Side-chain swaps in a minibinder against a RelE/ParE family toxin

The target was a type II toxin-antitoxin system RelE/ParE family toxin from Gammaproteobacteria: MTTVRIEITQHAQLQIKDAIHWRSRRETQSEARDSIKSLIIAWQSQLETLPESGKACQYFDAPEFREIVKGNYRFIYEIRNTGKQFNIYLLIFCHVRMDYQDLIKQFGHV

The starting design was a 63-residue minibinder: MEVAIRKAKHFLRLDGDRATILSITPRRVEVDGEPTIRYTFDIRFTGSTSIIRFGLDVPEDEQ

Computed backbone of the complex, before any changes:
Amino acid sequence: MTTVRIEITQHAQLQIKDAIHWRSRRETQSEARDSIKSLIIAWQSQLETLPESGKACQYFDAPEFREIVKGNYRFIYEIRNTGKQFNIYLLIFCHVRMDYQDLIKQFGHV
Amino acid sequence: MEVAIRKAKHFLRLDGDRATILSITPRRVEVDGEPTIRYTFDIRFTGSTSIIRFGLDVPEDEQ
């Protein structure tokens, strides 16, 4: 099994908190956190098994920026192969219905 | 440190038997002119081989 090191950027952390808050309007806060955690674990598990499986993100010019959908949430991340492990940086976490072009602009002209 | 751990547990629901905190590294930084301790967490969910890293900022006045 390939070792993967994942970093959740500060921007993505805020988006995860927002998603938990939004879901808490329809379920308990505990259920919302558990649901979002399950999606993060599913995303992590896919990358542990198939590190290069995500699709290229259409709004980035470089192939290391990838996209995976789990449930109704989009994970946009950067993957780098160091030769010994994969380093993965979660950049954006948002609902699939959200227009995330503005979120990408916050990363400058990447 | 205790404030940062509480925030981390609310962030990812780090129940005692569902995740292991592997390390917490504090660093003094300045955020928007305010002195702040940035805590870098390394954690591992139960059953995973991957390390997840995230940071939490706590202003020094709120320690």

Every structure and every effect on binding described here was computed, not measured.

Relative to the starting design, D42E/L56D, written here as D42→E/L56→D, left the predicted association with the target about the same. On the binder's second strand, the longer glutamate kept the salt bridge that D42 had made with target R5. On the third strand, L56 had only grazed target Q13 and K17, and the aspartate just brushed K17. The starting design remained the current lead.

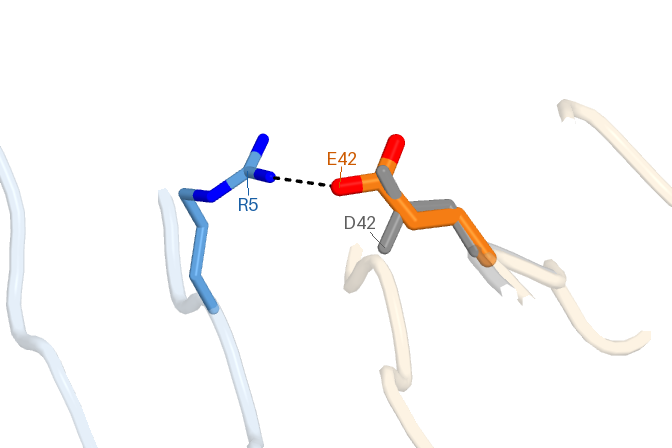
D42→E beside target R5, with the old side chain in gray, the new one in orange and the target in blue. Each close-up shows one of several predicted models, with close polar atoms joined by dashes; the discussion ignores those that don't recur across predictions.

Predicted affinity following R38→V turned out essentially unchanged, and the swap was not kept. This second-strand arginine had lightly touched target Q10, whereas valine made no lasting contact. The salt bridge from binder D42 to target R5 also disappeared, suggesting that neither interaction carried much weight.

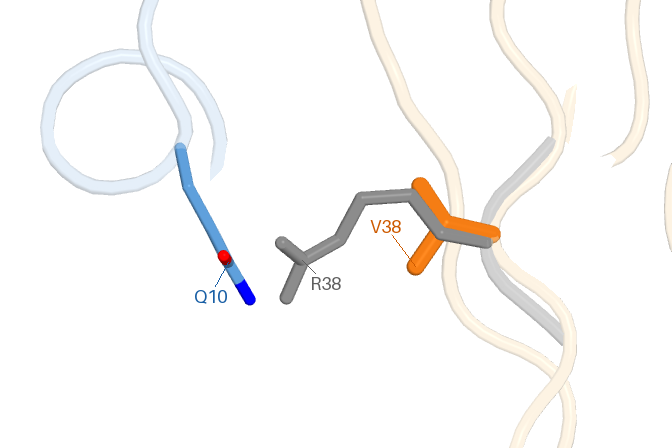
R38→V and target Q10.

Incorporating F11→L/T49→N reduced the modelled affinity. In the current lead, F11 on the binder's helix lay against target Q13, I16 and K17, and the backbone of loop residue T49 hydrogen-bonded to target E48. The mutant could not be placed reliably and was dropped. Leucine may have covered that helical patch less well, but the two swaps could not be separated.

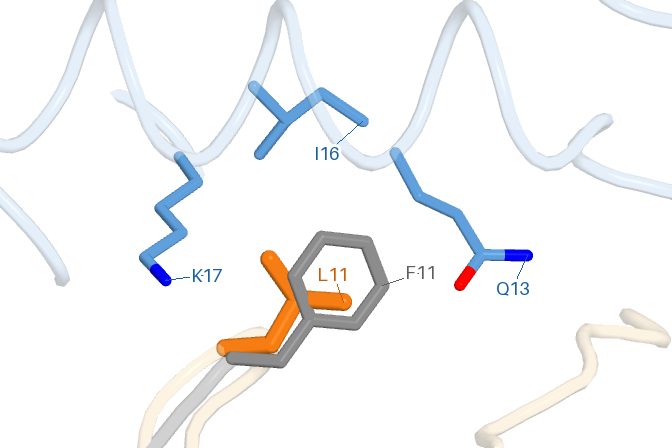
F11→L with target Q13, I16 and K17.

Within the binder, the F45→G/F54→L change sharply decreased predicted affinity and was rejected. F45, on the second strand, had rested on target K37 and I41, and F54, on the third, against target Q13. The mutant's position was uncertain. Removing both rings plausibly cost nonpolar contact, and glycine may also have loosened the strand.

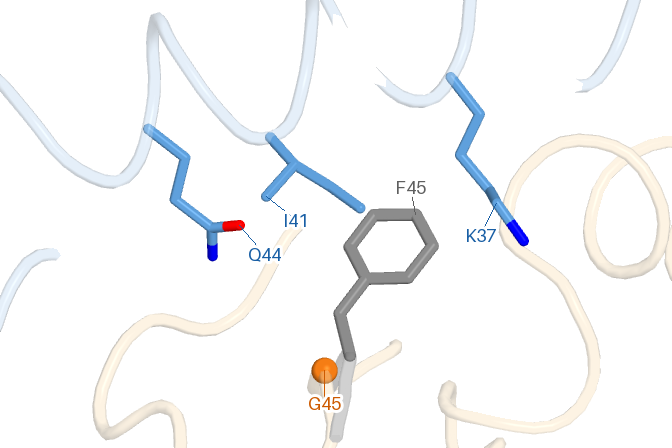
F45→G, laid onto the earlier design's pose, with target K37, I41 and Q44.

Compared with the current lead, H10→Y/D15→V greatly weakened the computed association. The old contacts did not explain this: H10 in the binder's helix had only skimmed target R33, and loop residue D15 had no stable partner on the target. The mutant gave no dependable binding geometry and was set aside.

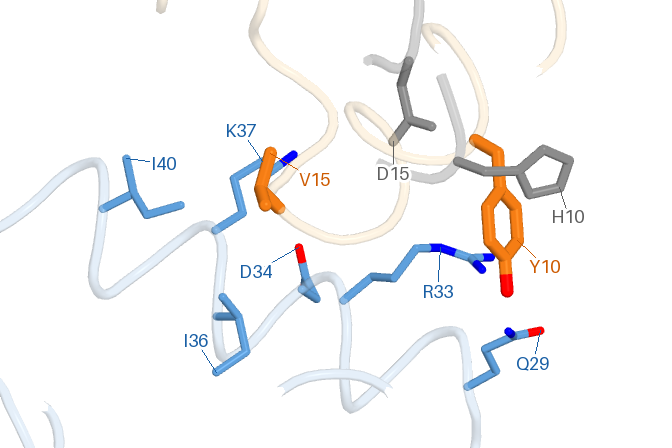
H10→Y/D15→V, superimposed on the earlier design's pose, with target Q29, R33, D34 and K37.

Modelled affinity after I51→V came out about the same, so isoleucine stayed. This binder loop residue had paired its backbone with target V4 and I6 while leaning on R5. Valine, also branched at the beta carbon, preserved the I6 pairing and R5 contact but lost the V4 bond, which therefore appeared dispensable.

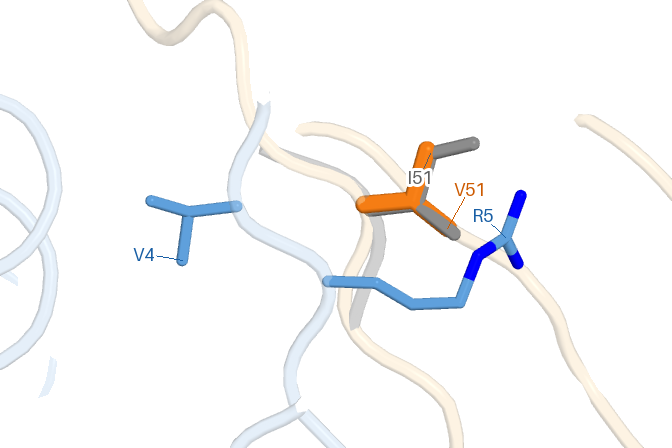
I51→V next to target V4 and R5.

Introducing S48→K/T49→H into the same loop did not appreciably alter predicted affinity. S48 had hydrogen-bonded to target Q44 and E48; lysine instead lay along them and bonded to target S45. H49 retained the backbone bond to target E48. Binder S50 gained a backbone bond to target Q44, while binder I51 lost its hold on target V4 and R5, and binder F54 on target Q13. Gains and losses may have cancelled, and the current lead stood.

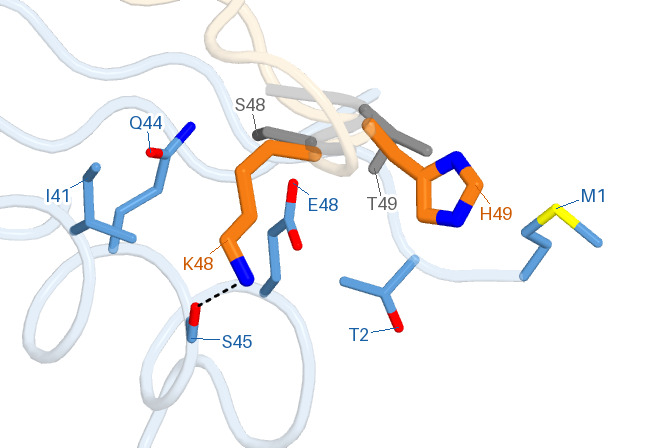
S48→K/T49→H with target Q44, S45 and E48.

The R13→G/G55→Y change increased the binder's predicted affinity, and this mutant became the current lead. Loop residue R13 had hydrogen-bonded to target S30 but also pressed against target R33, positive charge beside positive charge. Glycine removed those contacts and kept the backbone bond to target K37. On the third strand, Y55 preserved the backbone bond to target Q13, laid its ring against target E7 and Q10, and hydrogen-bonded to E7. Elsewhere, binder R38 and S50 gained bonds to target Q10 and Q44, respectively, and binder I51 let go of target V4 and R5. Relief of repulsion, added surface or both could account for the gain.

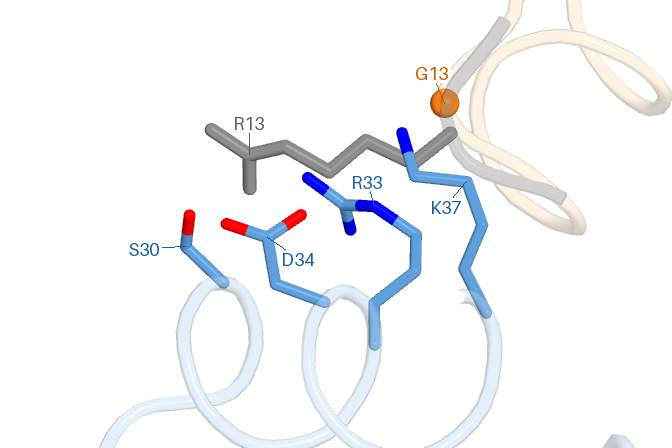
R13→G with target S30, R33, D34 and K37.

Relative to that new lead, H10→E/R18→D strengthened the modelled association, and both swaps were carried forward. Binder H10 had by then formed a hydrogen bond to target Q29, which glutamate exchanged for a glancing contact with target R33. Loop residue R18, originally bridged to target D34 but close to the like-charged K37, no longer had a steady partner. Aspartate formed a salt bridge with target K37. Acidic groups probably suited this basic stretch of target helix, though neither swap was tested alone.

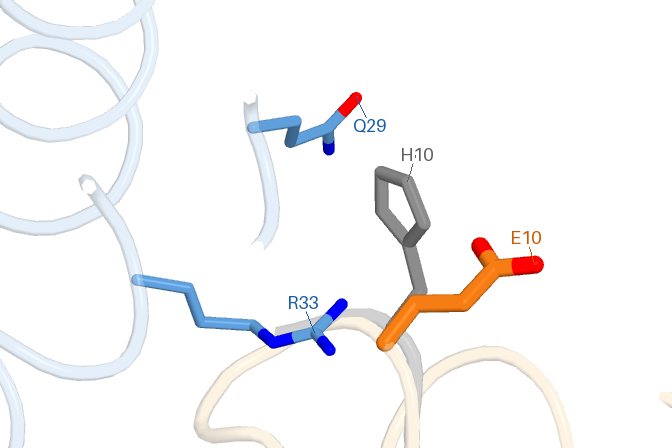
H10→E near target Q29 and R33.

Computed affinity following E10→G/D18→L turned out lower, so the acidic pair stayed. Binder position 10 remained at the margin of target R33, but leucine could not replace the salt bridge to target K37 and scarcely reached it. That loss seemed the likeliest cause, although glycine may also have destabilized the binder's helix.

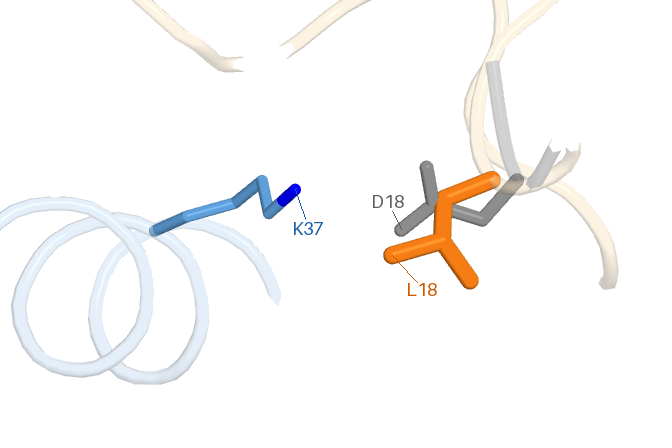
D18→L beside target K37.

Incorporating S50→R severely reduced predicted affinity, and the swap was discarded. The binder's loop serine had nestled against target V4 and E48, hydrogen-bonding to Q44 and E48 through both backbone and side chain. No trustworthy placement emerged for the mutant. Arginine was probably too large for this niche between the target's strand and helix.

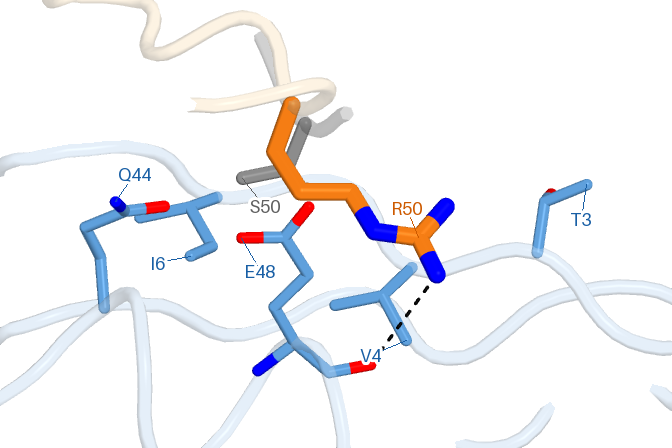
S50→R among target V4, I6, Q44 and E48.

Within the binder's third strand, L56→I increased the modelled affinity and joined the current lead. Direct contacts offered no explanation, since leucine had merely brushed target Q13 and K17 and isoleucine made no persistent contact. Beta-branched residues favor strands, so the benefit may have been indirect.

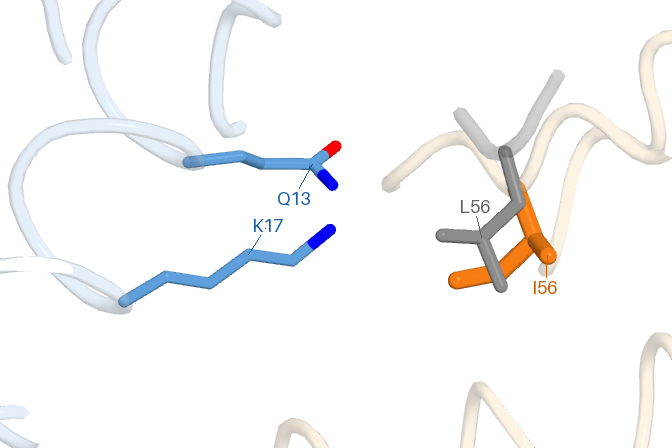
L56→I with target Q13 and K17.

Against the current lead, D57→N made no clear difference to the predicted association and was not retained. Aspartate and asparagine both hydrogen-bonded from the binder's third strand to target Q10. With a neutral amide as the partner, the charge was apparently unnecessary.

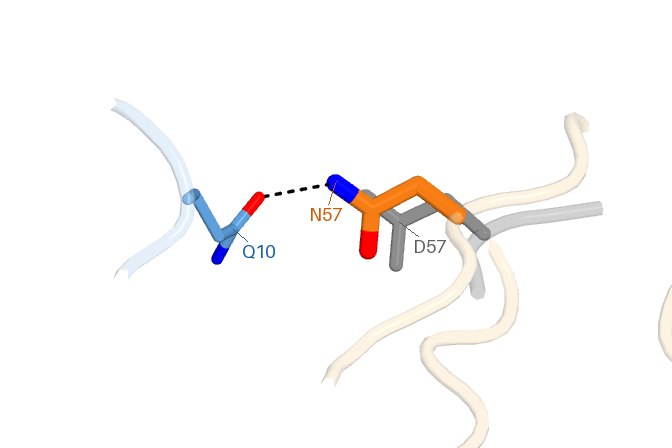
D57→N and target Q10.

Predicted affinity after F11→D/S50→T came out higher, making this mutant the current lead. Binder F11 had covered target Q13, I16 and K17; aspartate touched only K17, whose charge it complemented, and neighboring binder L12 took over Q13 and I16. Binder E10 also settled against target R33, while binder G13 lost its backbone bond to target K37. In the loop, T50 gave up serine's hydrogen bonds to target Q44 and E48 and sat against target V4 and I6, nonpolar partners that may have suited its extra methyl group. Either site could have supplied the improvement.

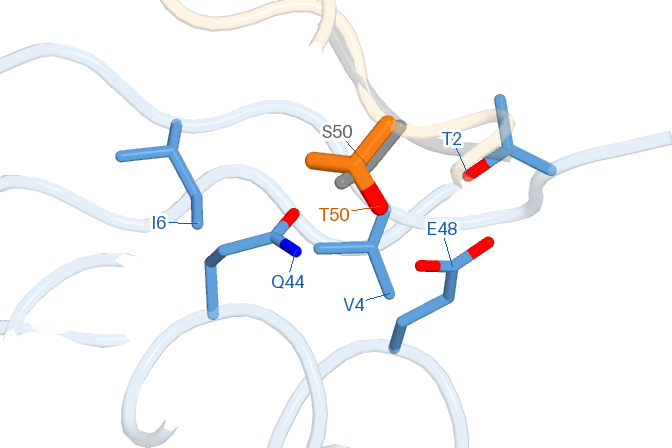
S50→T among target V4, I6, Q44 and E48.

Adding R38→F/D57→N left computed affinity roughly where it was, and neither swap was adopted. Phenylalanine, like the arginine before it, made only marginal contact with target Q10, and the hydrogen bond from binder position 57 to Q10 faded to a light touch. Together with the earlier single swaps, this suggested that both strand positions were tolerant.

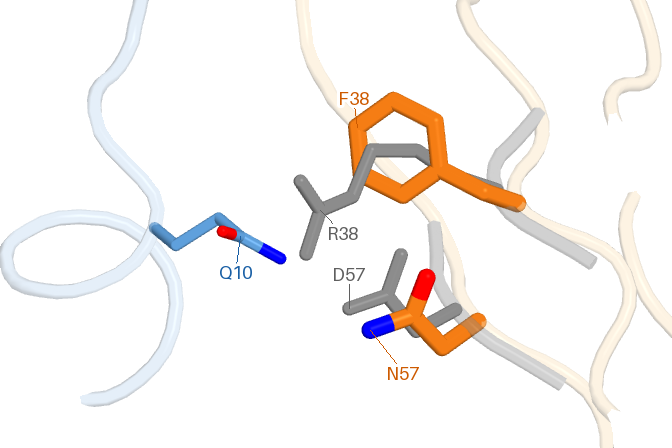
R38→F/D57→N around target Q10.

The K9→A/R38→V change decreased the binder's predicted affinity and was not kept. Helix residue K9 and strand residue R38 lost their faint contacts with target R33 and Q10, respectively. Binder L12 replaced D11 against target K17, binder L14 reached target I8 and I40, and binder D15 lost a salt bridge it had acquired with target R33. Because R38→V alone had been neutral, a helix shift caused by K9→A seemed plausible, but that earlier comparison used a different background.

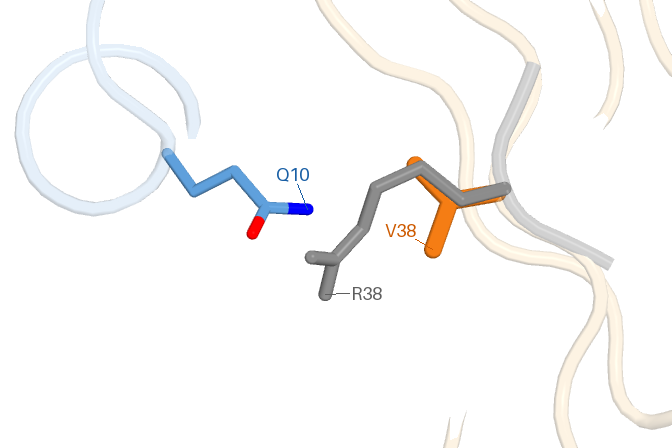
R38→V near target Q10.

Relative to the current lead, D11→E/T50→N weakened the modelled association, so it too was dropped. Glutamate stayed against target K17 and added a salt bridge to it. Asparagine kept the contact with target V4, met E48 and hydrogen-bonded to Q44, but left I6. Meanwhile, binder E10 and D15 lost their interactions with target R33. The new polar bonds apparently did not repay those losses.

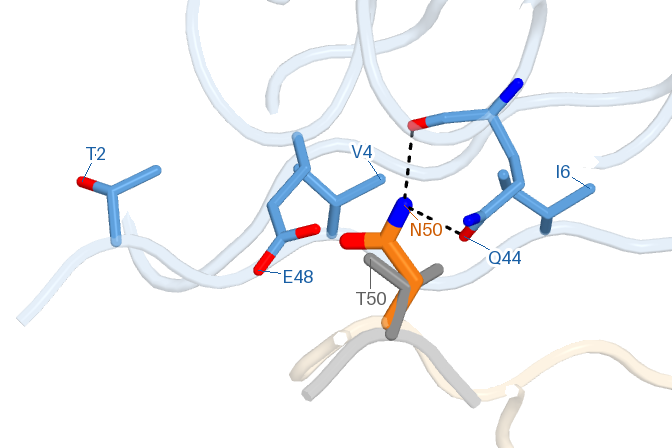
T50→N with target V4, I6, Q44 and E48.

Predicted affinity following D11→Y/Y55→K turned out lower, leaving the current lead in place. Y11 still lay against target K17, but binder E10 drew away from target R33 and binder L12 from target Q13. K55 kept the backbone bond to target Q13 and formed a salt bridge with target E7, at the cost of the ring's contact with E7 and Q10. Charge pairing may have been a poor substitute for that surface, though the helix swap could equally have been responsible.

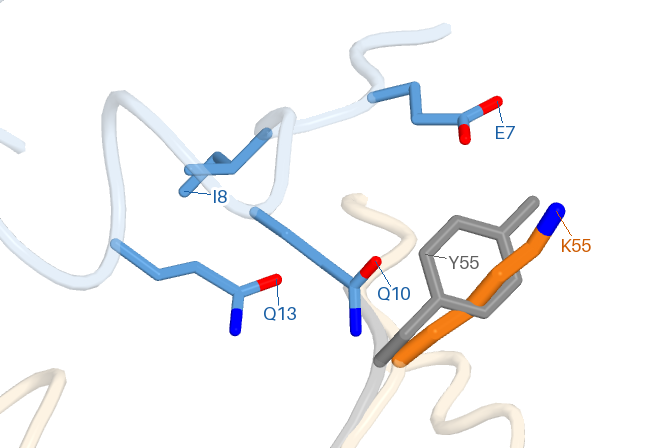
Y55→K with target E7, I8, Q10 and Q13.

The best design of the series carried H10→E/F11→D/R13→G/R18→D/S50→T/G55→Y/L56→I and ranked far above the start in predicted binding. Its sequence was: MEVAIRKAKEDLGLDGDDATILSITPRRVEVDGEPTIRYTFDIRFTGSTTIIRFYIDVPEDEQ

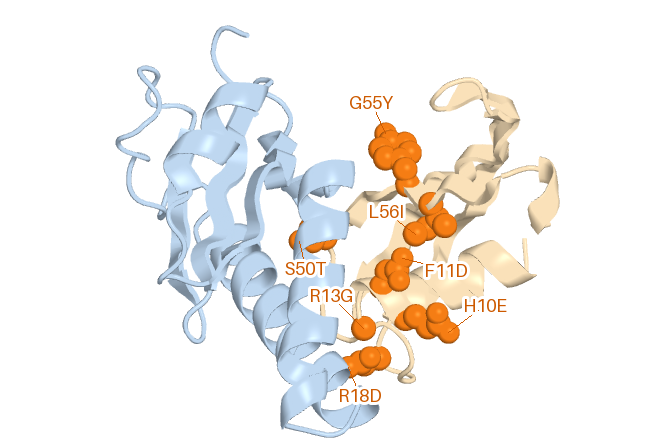
The whole final complex, with the target in pale blue, the binder in pale orange and the side chains that differ from the start as orange spheres.

Taken together, the predictions favored a binder that paired with the target's strand and covered the adjoining helices. The backbones of binder I51 and R53 bonded to the strand at target I6 and I8. Binder I52 supplied a hydrophobic side chain against target I6, I8 and Q44, and binder F45 an aromatic one against target K37, I41 and Q44. Binder S48 and T49 offered hydrogen bonds to target E48. The preferred designs had a small residue at binder position 50, with threonine meeting target V4 and I6, tyrosine at 55 over target E7 and Q10, and isoleucine at 56.

Along the binder's helix and the following loop, the predictions favored acidic side chains facing the target's basic ones: E10 and D15 at target R33, D11 at target K17 and D18 at target K37, with binder L12 covering target Q13 and I16. Binder positions 38, 42 and 57 tolerated the swaps tried, at least in some backgrounds. The clearest thing to avoid was a bulky arginine at 50. With less certainty, because the swaps came in pairs, the predictions also disfavored arginines near target R33 and K37, nonpolar replacements for binder D15 and D18, and removal of the binder's rings at 45, 54 and 55.